The target was a glutaredoxin domain-containing protein from Candidatus Omnitrophica bacterium 4484_70.2.

Target sequence (residues cited without a prefix): MTNLKKDIYLKLMEEIILFSGEGCPACDEVKKHLKNPSRIKIVDVTKDEDYARLAFENDILAIPTVAIKTSDGIKKCELKFEGNTVKAKCGNKEIIL

Starting antibody Fv (heavy H: and light L:, each numbered sequentially): VH: QVQLQQSGAELVRPGTSVKVSCKASGYSFTVFYMEWIKQRPGQGLEWIGVIDPINGKTNYNEKFRVKATLTADKSSSTAYMQLSSLTSDDSAVYFCARGDFKYWGQGTLVTVSA VL: DIVMTQAAPSVPVTPGESVSISCRSSKSLLDSDGDNELFWFLQRPGQSPQVLIYRASNRASGVPDRFSGSGSGTAFTLRISRVEAEDVGVYYCMQNIQYPLTFGSGTRLEIK

All structures and outcomes here were computed predictions, with no binding measurements behind them.

The first design combined H:p.Val50Leu with L:p.Gln98Ala and gave a large predicted loss against its parent, the starting Fv. Leucine lay against the target's Met13, as valine had. L:Gln98 had grazed target Tyr9 and Leu12, whereas alanine grazed only Leu12. The binder also shifted, bringing L:Asp33 near the similarly charged Glu14. That repulsion may have contributed, but neither replacement was tested alone.

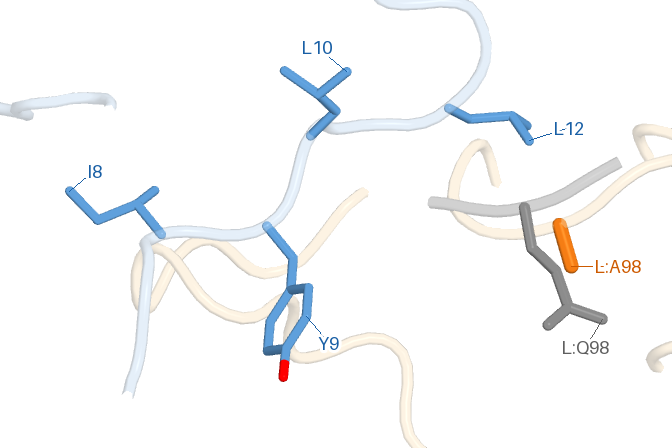
L:p.Gln98Ala near target Tyr9 and Leu12, with the old side chain gray, the new one orange and target residues blue. Only one of the repeated predictions is pictured each time, with dashes for its possible hydrogen bonds; the discussion ignores those that don't recur across predictions.

With H:p.Ser28Leu and H:p.Tyr33Trp, the predicted effect was strongly negative. In the parent, H:Ser28 hydrogen-bonded to Glu57, while H:Tyr33 bonded to the Met13 backbone and nestled among Met13, Lys69, Thr70 and Ser71. The variant could not be placed reliably on the target. Both replacements removed a hydroxyl, and the larger indole may also have fitted poorly into the tyrosine's site.

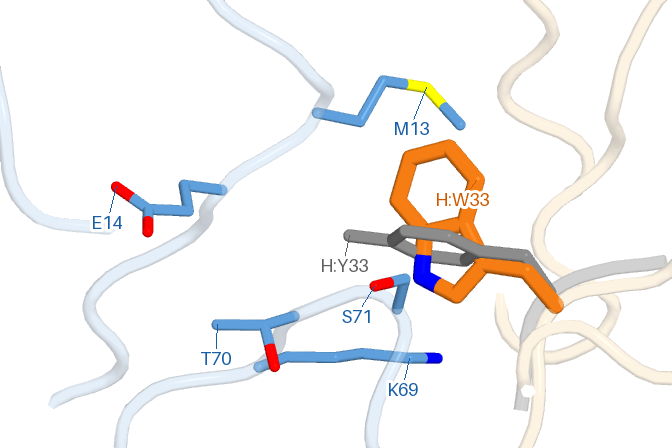
H:p.Tyr33Trp laid onto the parent's pose, beside target Met13, Lys69, Thr70 and Ser71.

On its own, H:p.Ser28Tyr produced a predicted loss. Serine's hydrogen bond to Glu57 gave way to packing against Arg53 and Glu57 on a target helix. The binder moved and made new contacts, including a salt bridge from L:Asp33 to Lys75, but lost those of H:Thr30 with Lys69, H:Val31 with Gly73 and H:Phe32 with Asp72. Accommodating the ring apparently unseated the rest of CDR-H1.

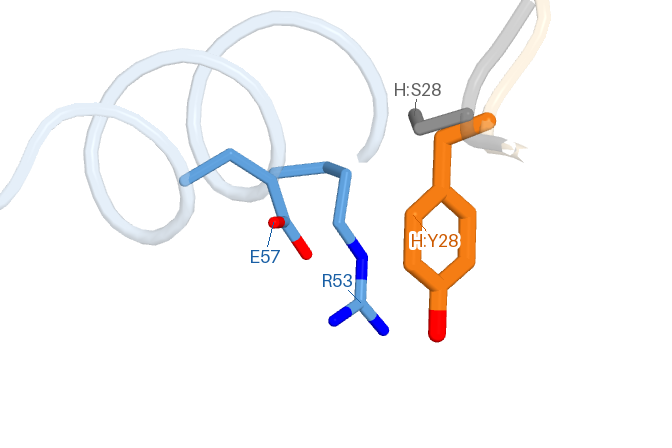
H:p.Ser28Tyr beside target Arg53 and Glu57, with the parent laid onto the new pose.

A large predicted loss followed L:p.Tyr99Trp and L:p.Leu101Trp in CDR-L3. The tyrosine had rested on Leu12 and Met13 in a target loop, and the leucine had only just reached Leu12. No dependable binding arrangement emerged for the variant. Two bulky rings may have crowded this loop, although there were no new contacts from which to judge.

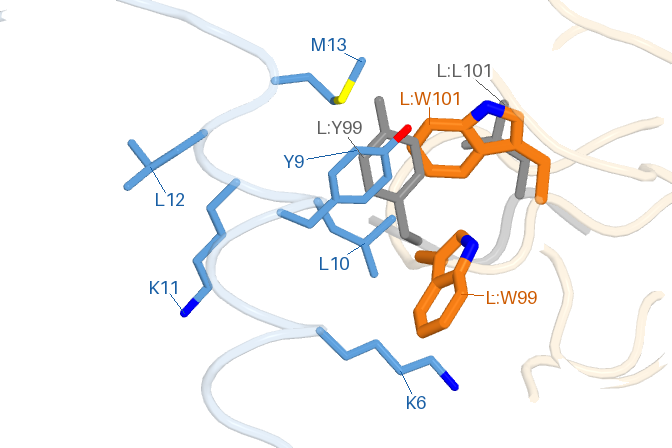
L:p.Tyr99Trp and L:p.Leu101Trp with target Tyr9, Lys11, Leu12 and Met13.

Pairing H:p.Phe32Leu with H:p.Asn55Gly had a negative predicted effect. Phenylalanine had covered Asp72 and Gly73, but leucine reached only Asp72. Glycine gave up asparagine's faint contacts with Glu15 and Tyr51. A flat ring plausibly suited the exposed backbone at Gly73, though extra flexibility from glycine in CDR-H2 could also have been costly.

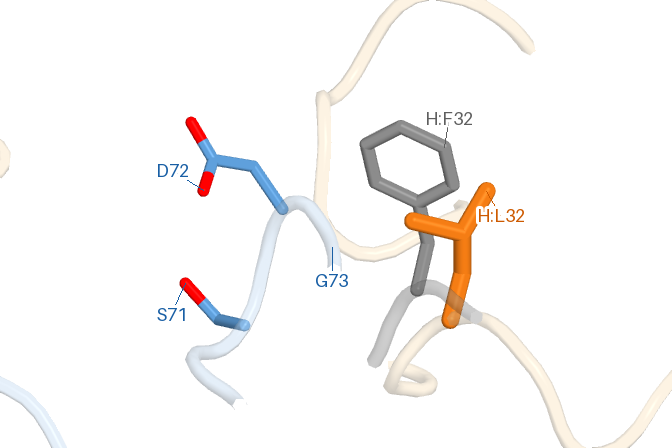
H:p.Phe32Leu beside target Ser71, Asp72 and Gly73.

The design carrying H:p.Tyr33Leu and H:p.Asp52Tyr showed a large predicted loss. Its position on the target was uncertain. Leucine could not supply tyrosine's hydrogen bond to the Met13 backbone, and replacing H:Asp52 removed the charge that had paired with Lys69. Any relief of the repulsion between that aspartate and Glu15 was evidently insufficient compensation.

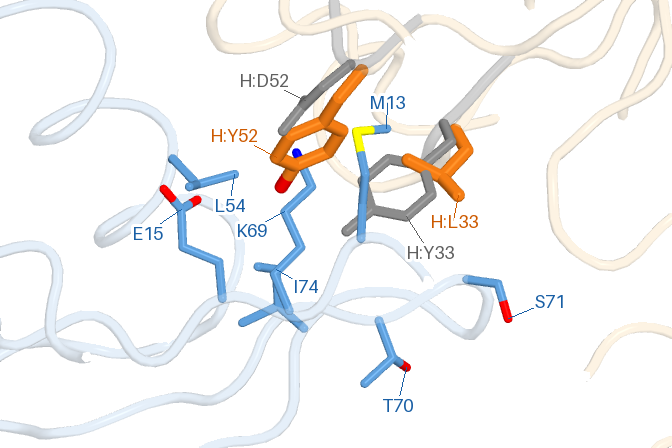
H:p.Tyr33Leu and H:p.Asp52Tyr laid onto the parent's pose, near target Met13, Glu15 and Lys69.

Together, L:p.Asp33Gln and L:p.Tyr99Gln left predicted binding about the same, and the parent was retained. L:Gln33 still lay against Lys93 without the salt bridge, while L:Gln99 merely brushed Leu12 and Met13. New heavy-chain contacts, including a hydrogen bond from H:Lys57 to the Leu12 backbone, may have offset what the light chain surrendered.

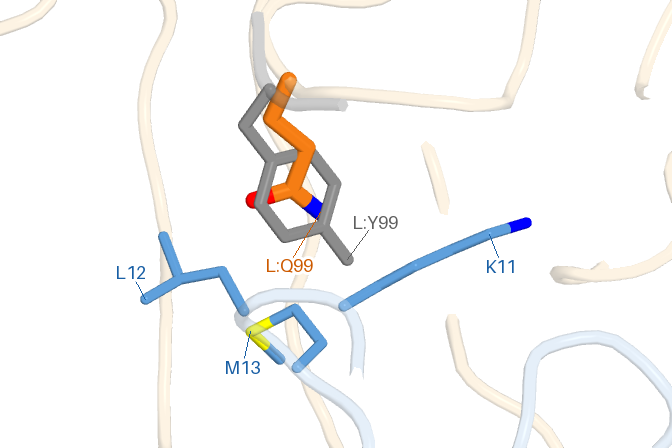
L:p.Tyr99Gln near target Lys11, Leu12 and Met13.

The single replacement L:p.Tyr99Ser was roughly neutral in prediction and was not kept. Serine abandoned the ring's packing with Leu12 and Met13 and only skimmed Tyr9. In the shifted complex, Tyr9 hydrogen-bonded to H:Glu35 and met H:Trp47 and H:Val50. The ring at L:99 thus seemed dispensable, perhaps because other contacts could substitute.

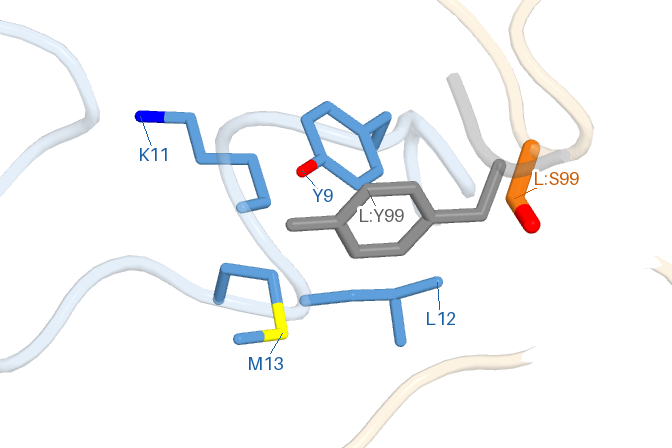
L:p.Tyr99Ser with target Tyr9, Leu12 and Met13.

Combining H:p.Thr30Ile with L:p.Asn96Asp brought a predicted gain, and this design became the parent. Isoleucine preserved the backbone hydrogen bond to Lys69 and added packing against Arg53 and Leu54, whose aliphatic surfaces suit a nonpolar side chain. Where asparagine had scarcely reached Leu12 and Ser71, L:Asp96 formed a salt bridge and a backbone hydrogen bond with Lys11. Either replacement, or both, could have supplied the benefit.

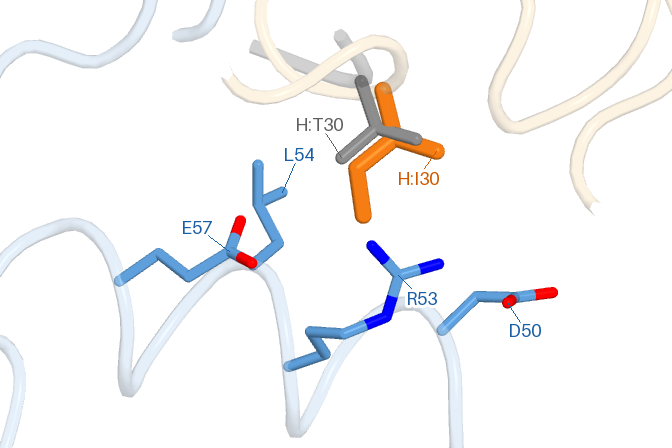
H:p.Thr30Ile beside target Asp50, Arg53, Leu54 and Glu57.

On this new parent, H:p.Val31Phe and H:p.Ile54Leu caused a large predicted loss. Phenylalanine kept valine's contacts with target Leu54 and Gly73, added Asn58 and Ile74, and bonded through its backbone to Lys69. H:Leu54 stayed on Asp50 and Tyr51 but exchanged target Leu54 for Lys69. Meanwhile, H:Ile30 lost its helix packing and H:Phe32 left Gly73, suggesting that the new ring made contacts at its neighbors' expense.

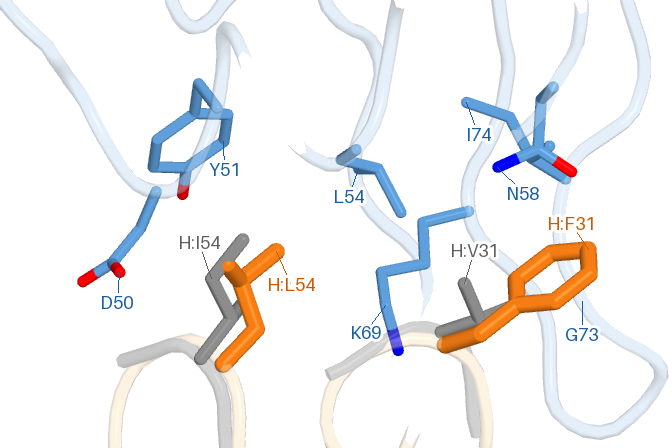
H:p.Val31Phe and H:p.Ile54Leu among target Tyr51, Leu54, Asn58, Lys69 and Ile74.

For H:p.Asn59Trp, the predicted effect was strongly negative. Asparagine had touched Met13 in this parent, whereas tryptophan lay against Glu15. H:Tyr33, H:Val50 and H:Lys57 all lost their packing with Met13 as well. Dismantling the enclosure around this hydrophobic side chain probably outweighed the new CDR-H3 contacts with Ser71 and Asp72.

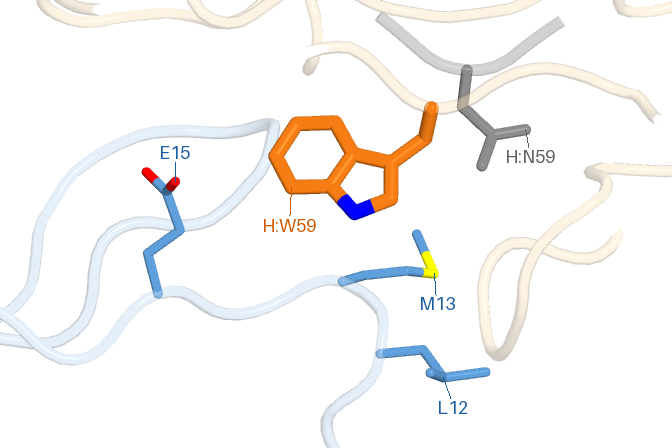
H:p.Asn59Trp near target Leu12, Met13 and Glu15.

Introducing H:p.Asp52Leu and H:p.Asn55Pro into CDR-H2 led to a large predicted loss. The parent's aspartate had formed a salt bridge with Lys69, and its asparagine a hydrogen bond with Glu15. Neither new side chain could do the same, and no reliable complex was obtained. Proline may also have distorted the loop, so the missing charge could not be blamed alone.

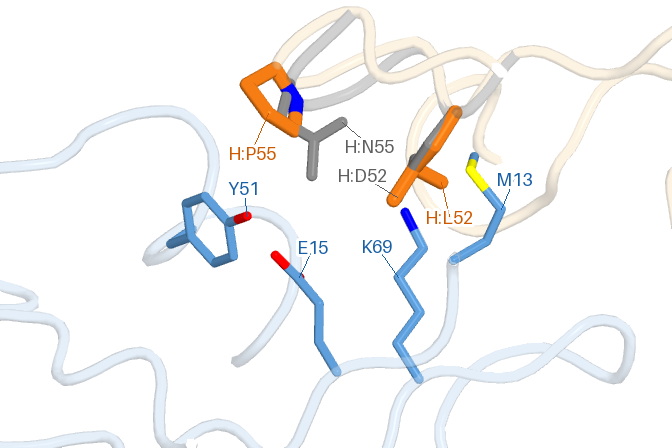
H:p.Asp52Leu and H:p.Asn55Pro laid onto the parent's pose, near target Glu15, Tyr51 and Lys69.

The pair H:p.Ser28Lys and H:p.Phe32Asn had a sharply negative predicted effect. Lysine might have been expected to pair with Glu57, serine's former partner, but the variant's placement was too uncertain to show this. Asparagine, for its part, lacked the broad face that had covered Asp72 and Gly73. Either change could have unsettled CDR-H1.

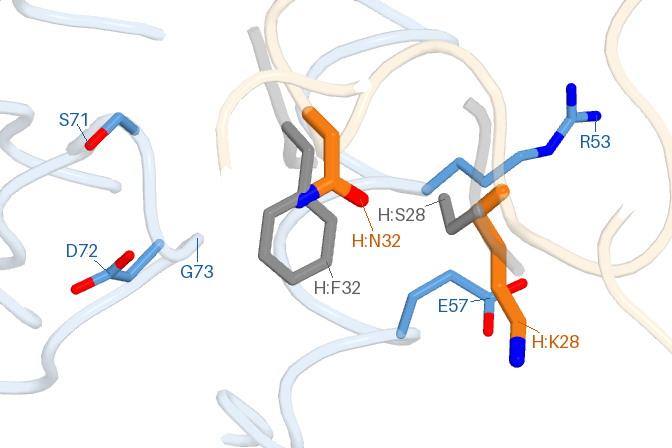
H:p.Phe32Asn and H:p.Ser28Lys with target Arg53, Glu57, Asp72 and Gly73.

Predicted binding was essentially unchanged by L:p.Ser32Glu, so the parent stood. Serine had touched Lys6, while glutamate lay against Tyr9. Lys11 switched its salt bridge from L:Asp96 to L:Glu37, and L:Tyr99 regained Leu12 as H:Asn59 lost Met13. These exchanges appeared to balance.

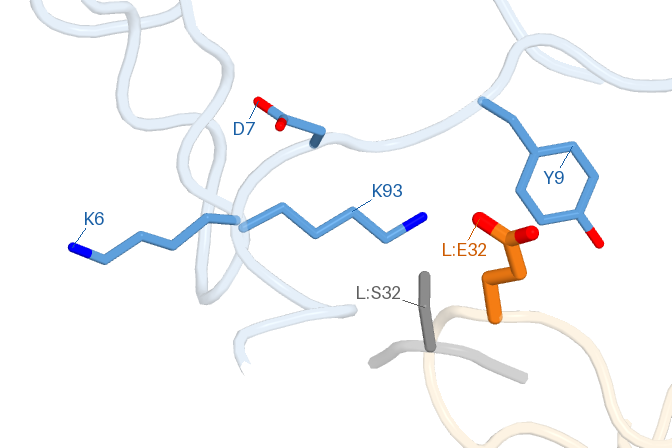
L:p.Ser32Glu near target Lys6, Asp7, Tyr9 and Lys93.

With H:p.Ile54Leu and L:p.Glu37Tyr, the predicted effect was positive, and both were carried forward. Leucine kept isoleucine's contacts with target Asp50, Tyr51 and Leu54 and added Lys69. L:Glu37 had lacked a steady partner, but tyrosine lay along Lys11 and hydrogen-bonded to it, while L:Asp31 gained a salt bridge to the same lysine. This arrangement suited both lysine's hydrocarbon stem and its charged tip. Neither replacement was isolated, but leucine's acceptance here pointed toward H:Phe31, or its combination with leucine, as the earlier problem.

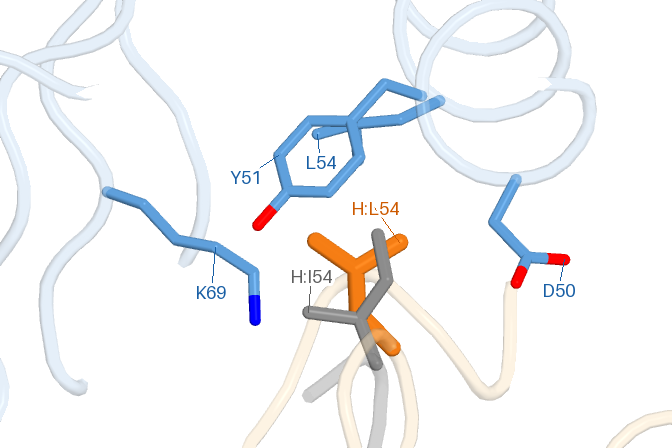
H:p.Ile54Leu beside target Asp50, Tyr51, Leu54 and Lys69.

Next, H:p.Val31Thr yielded a predicted gain and joined the parent. Threonine, nearly the same shape as valine, retained the packing against Gly73 and Ile74 and added a hydrogen bond to Asn58. Supplying a hydroxyl without extra bulk was the likely advantage, and it came despite the loss of the salt bridge between L:Asp33 and Lys93.

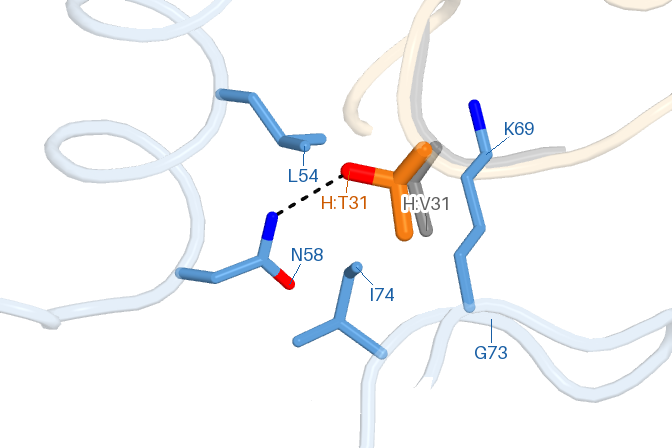
H:p.Val31Thr among target Leu54, Asn58, Gly73 and Ile74.

Restoring two starting residues through H:p.Ile30Thr and H:p.Thr31Val resulted in a predicted loss. H:Thr30 kept the backbone bond to Lys69 but no longer leaned on Arg53 and Leu54. H:Val31 touched only Gly73, giving up Asn58 and Ile74. This agreed with the benefit of threonine at H:31, without establishing how much H:Ile30 contributed separately.

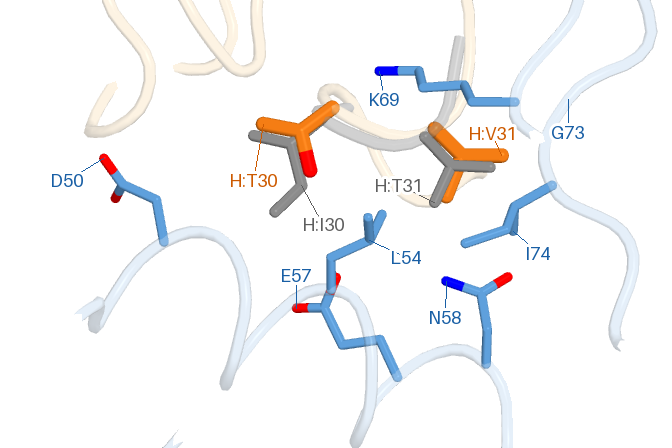
H:p.Thr31Val and H:p.Ile30Thr near target Leu54, Asn58, Lys69, Gly73 and Ile74.

The design with H:p.Ser28Asp and H:p.Leu54Pro suffered a large predicted loss. Aspartate formed a salt bridge with Arg53 but placed a negative charge beside Glu57, where serine had made a hydrogen bond. Proline retained only glancing contacts with Asp50, Tyr51 and Lys69, and H:Thr31 lost its bond to Asn58. Repulsion and poorer helix packing were both plausible causes.

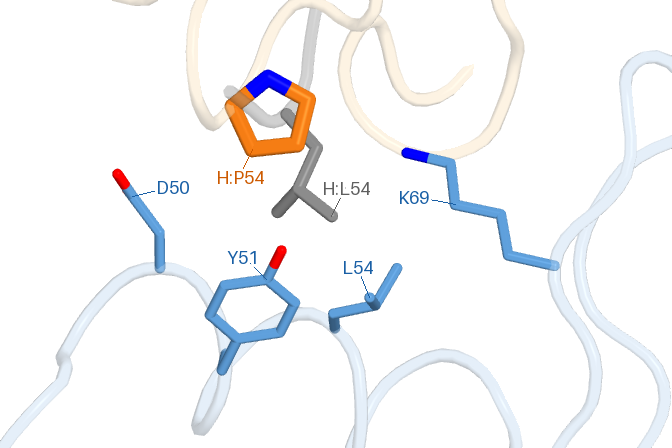
H:p.Leu54Pro beside target Asp50, Tyr51, Leu54 and Lys69.

The best design overall carried H:p.Thr30Ile, H:p.Val31Thr, H:p.Ile54Leu, L:p.Glu37Tyr and L:p.Asn96Asp. It showed a large predicted gain over the starting Fv, with a confidently modelled interface.

Its sequence: VH: QVQLQQSGAELVRPGTSVKVSCKASGYSFITFYMEWIKQRPGQGLEWIGVIDPLNGKTNYNEKFRVKATLTADKSSSTAYMQLSSLTSDDSAVYFCARGDFKYWGQGTLVTVSA VL: DIVMTQAAPSVPVTPGESVSISCRSSKSLLDSDGDNYLFWFLQRPGQSPQVLIYRASNRASGVPDRFSGSGSGTAFTLRISRVEAEDVGVYYCMQDIQYPLTFGSGTRLEIK

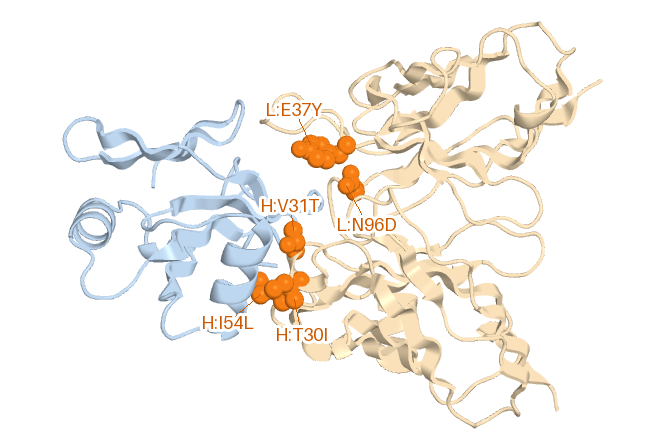
The whole final complex, with the target pale blue, the binder pale orange and side chains that differ from the start as orange spheres.

Against this target, the predictions favored a closely fitted CDR-H1: a small hydrogen-bonding residue at H:28 for Glu57, an aliphatic one at H:30 for Arg53 and Leu54, threonine at H:31 for Asn58, and phenylalanine at H:32 over Asp72 and Gly73. The best design also enclosed Met13 with H:Tyr33, H:Val50 and H:Lys57, and set a branched nonpolar residue at H:54 against the target's Asp50, Tyr51 and Leu54.

Around that packing, the favored interface paired H:Asp52 with Lys69, H:Lys74 with Asp50 and L:Arg55 with Asp72, and joined the backbones of H:Asp100 and Ser71. It offered Lys11 a tyrosine at L:37 and a nearby carboxylate. The charge at L:33 and the ring at L:99 appeared more negotiable.

The predictions disfavored bulky rings at H:28 and H:59, even when they created new contacts. They also went against designs that enlarged H:31 or CDR-L3 side chains, replaced H:Phe32, H:Tyr33, H:Val50 or H:Asp52, put an acid beside Glu57, or introduced proline into CDR-H2, although those cautions rested on paired replacements.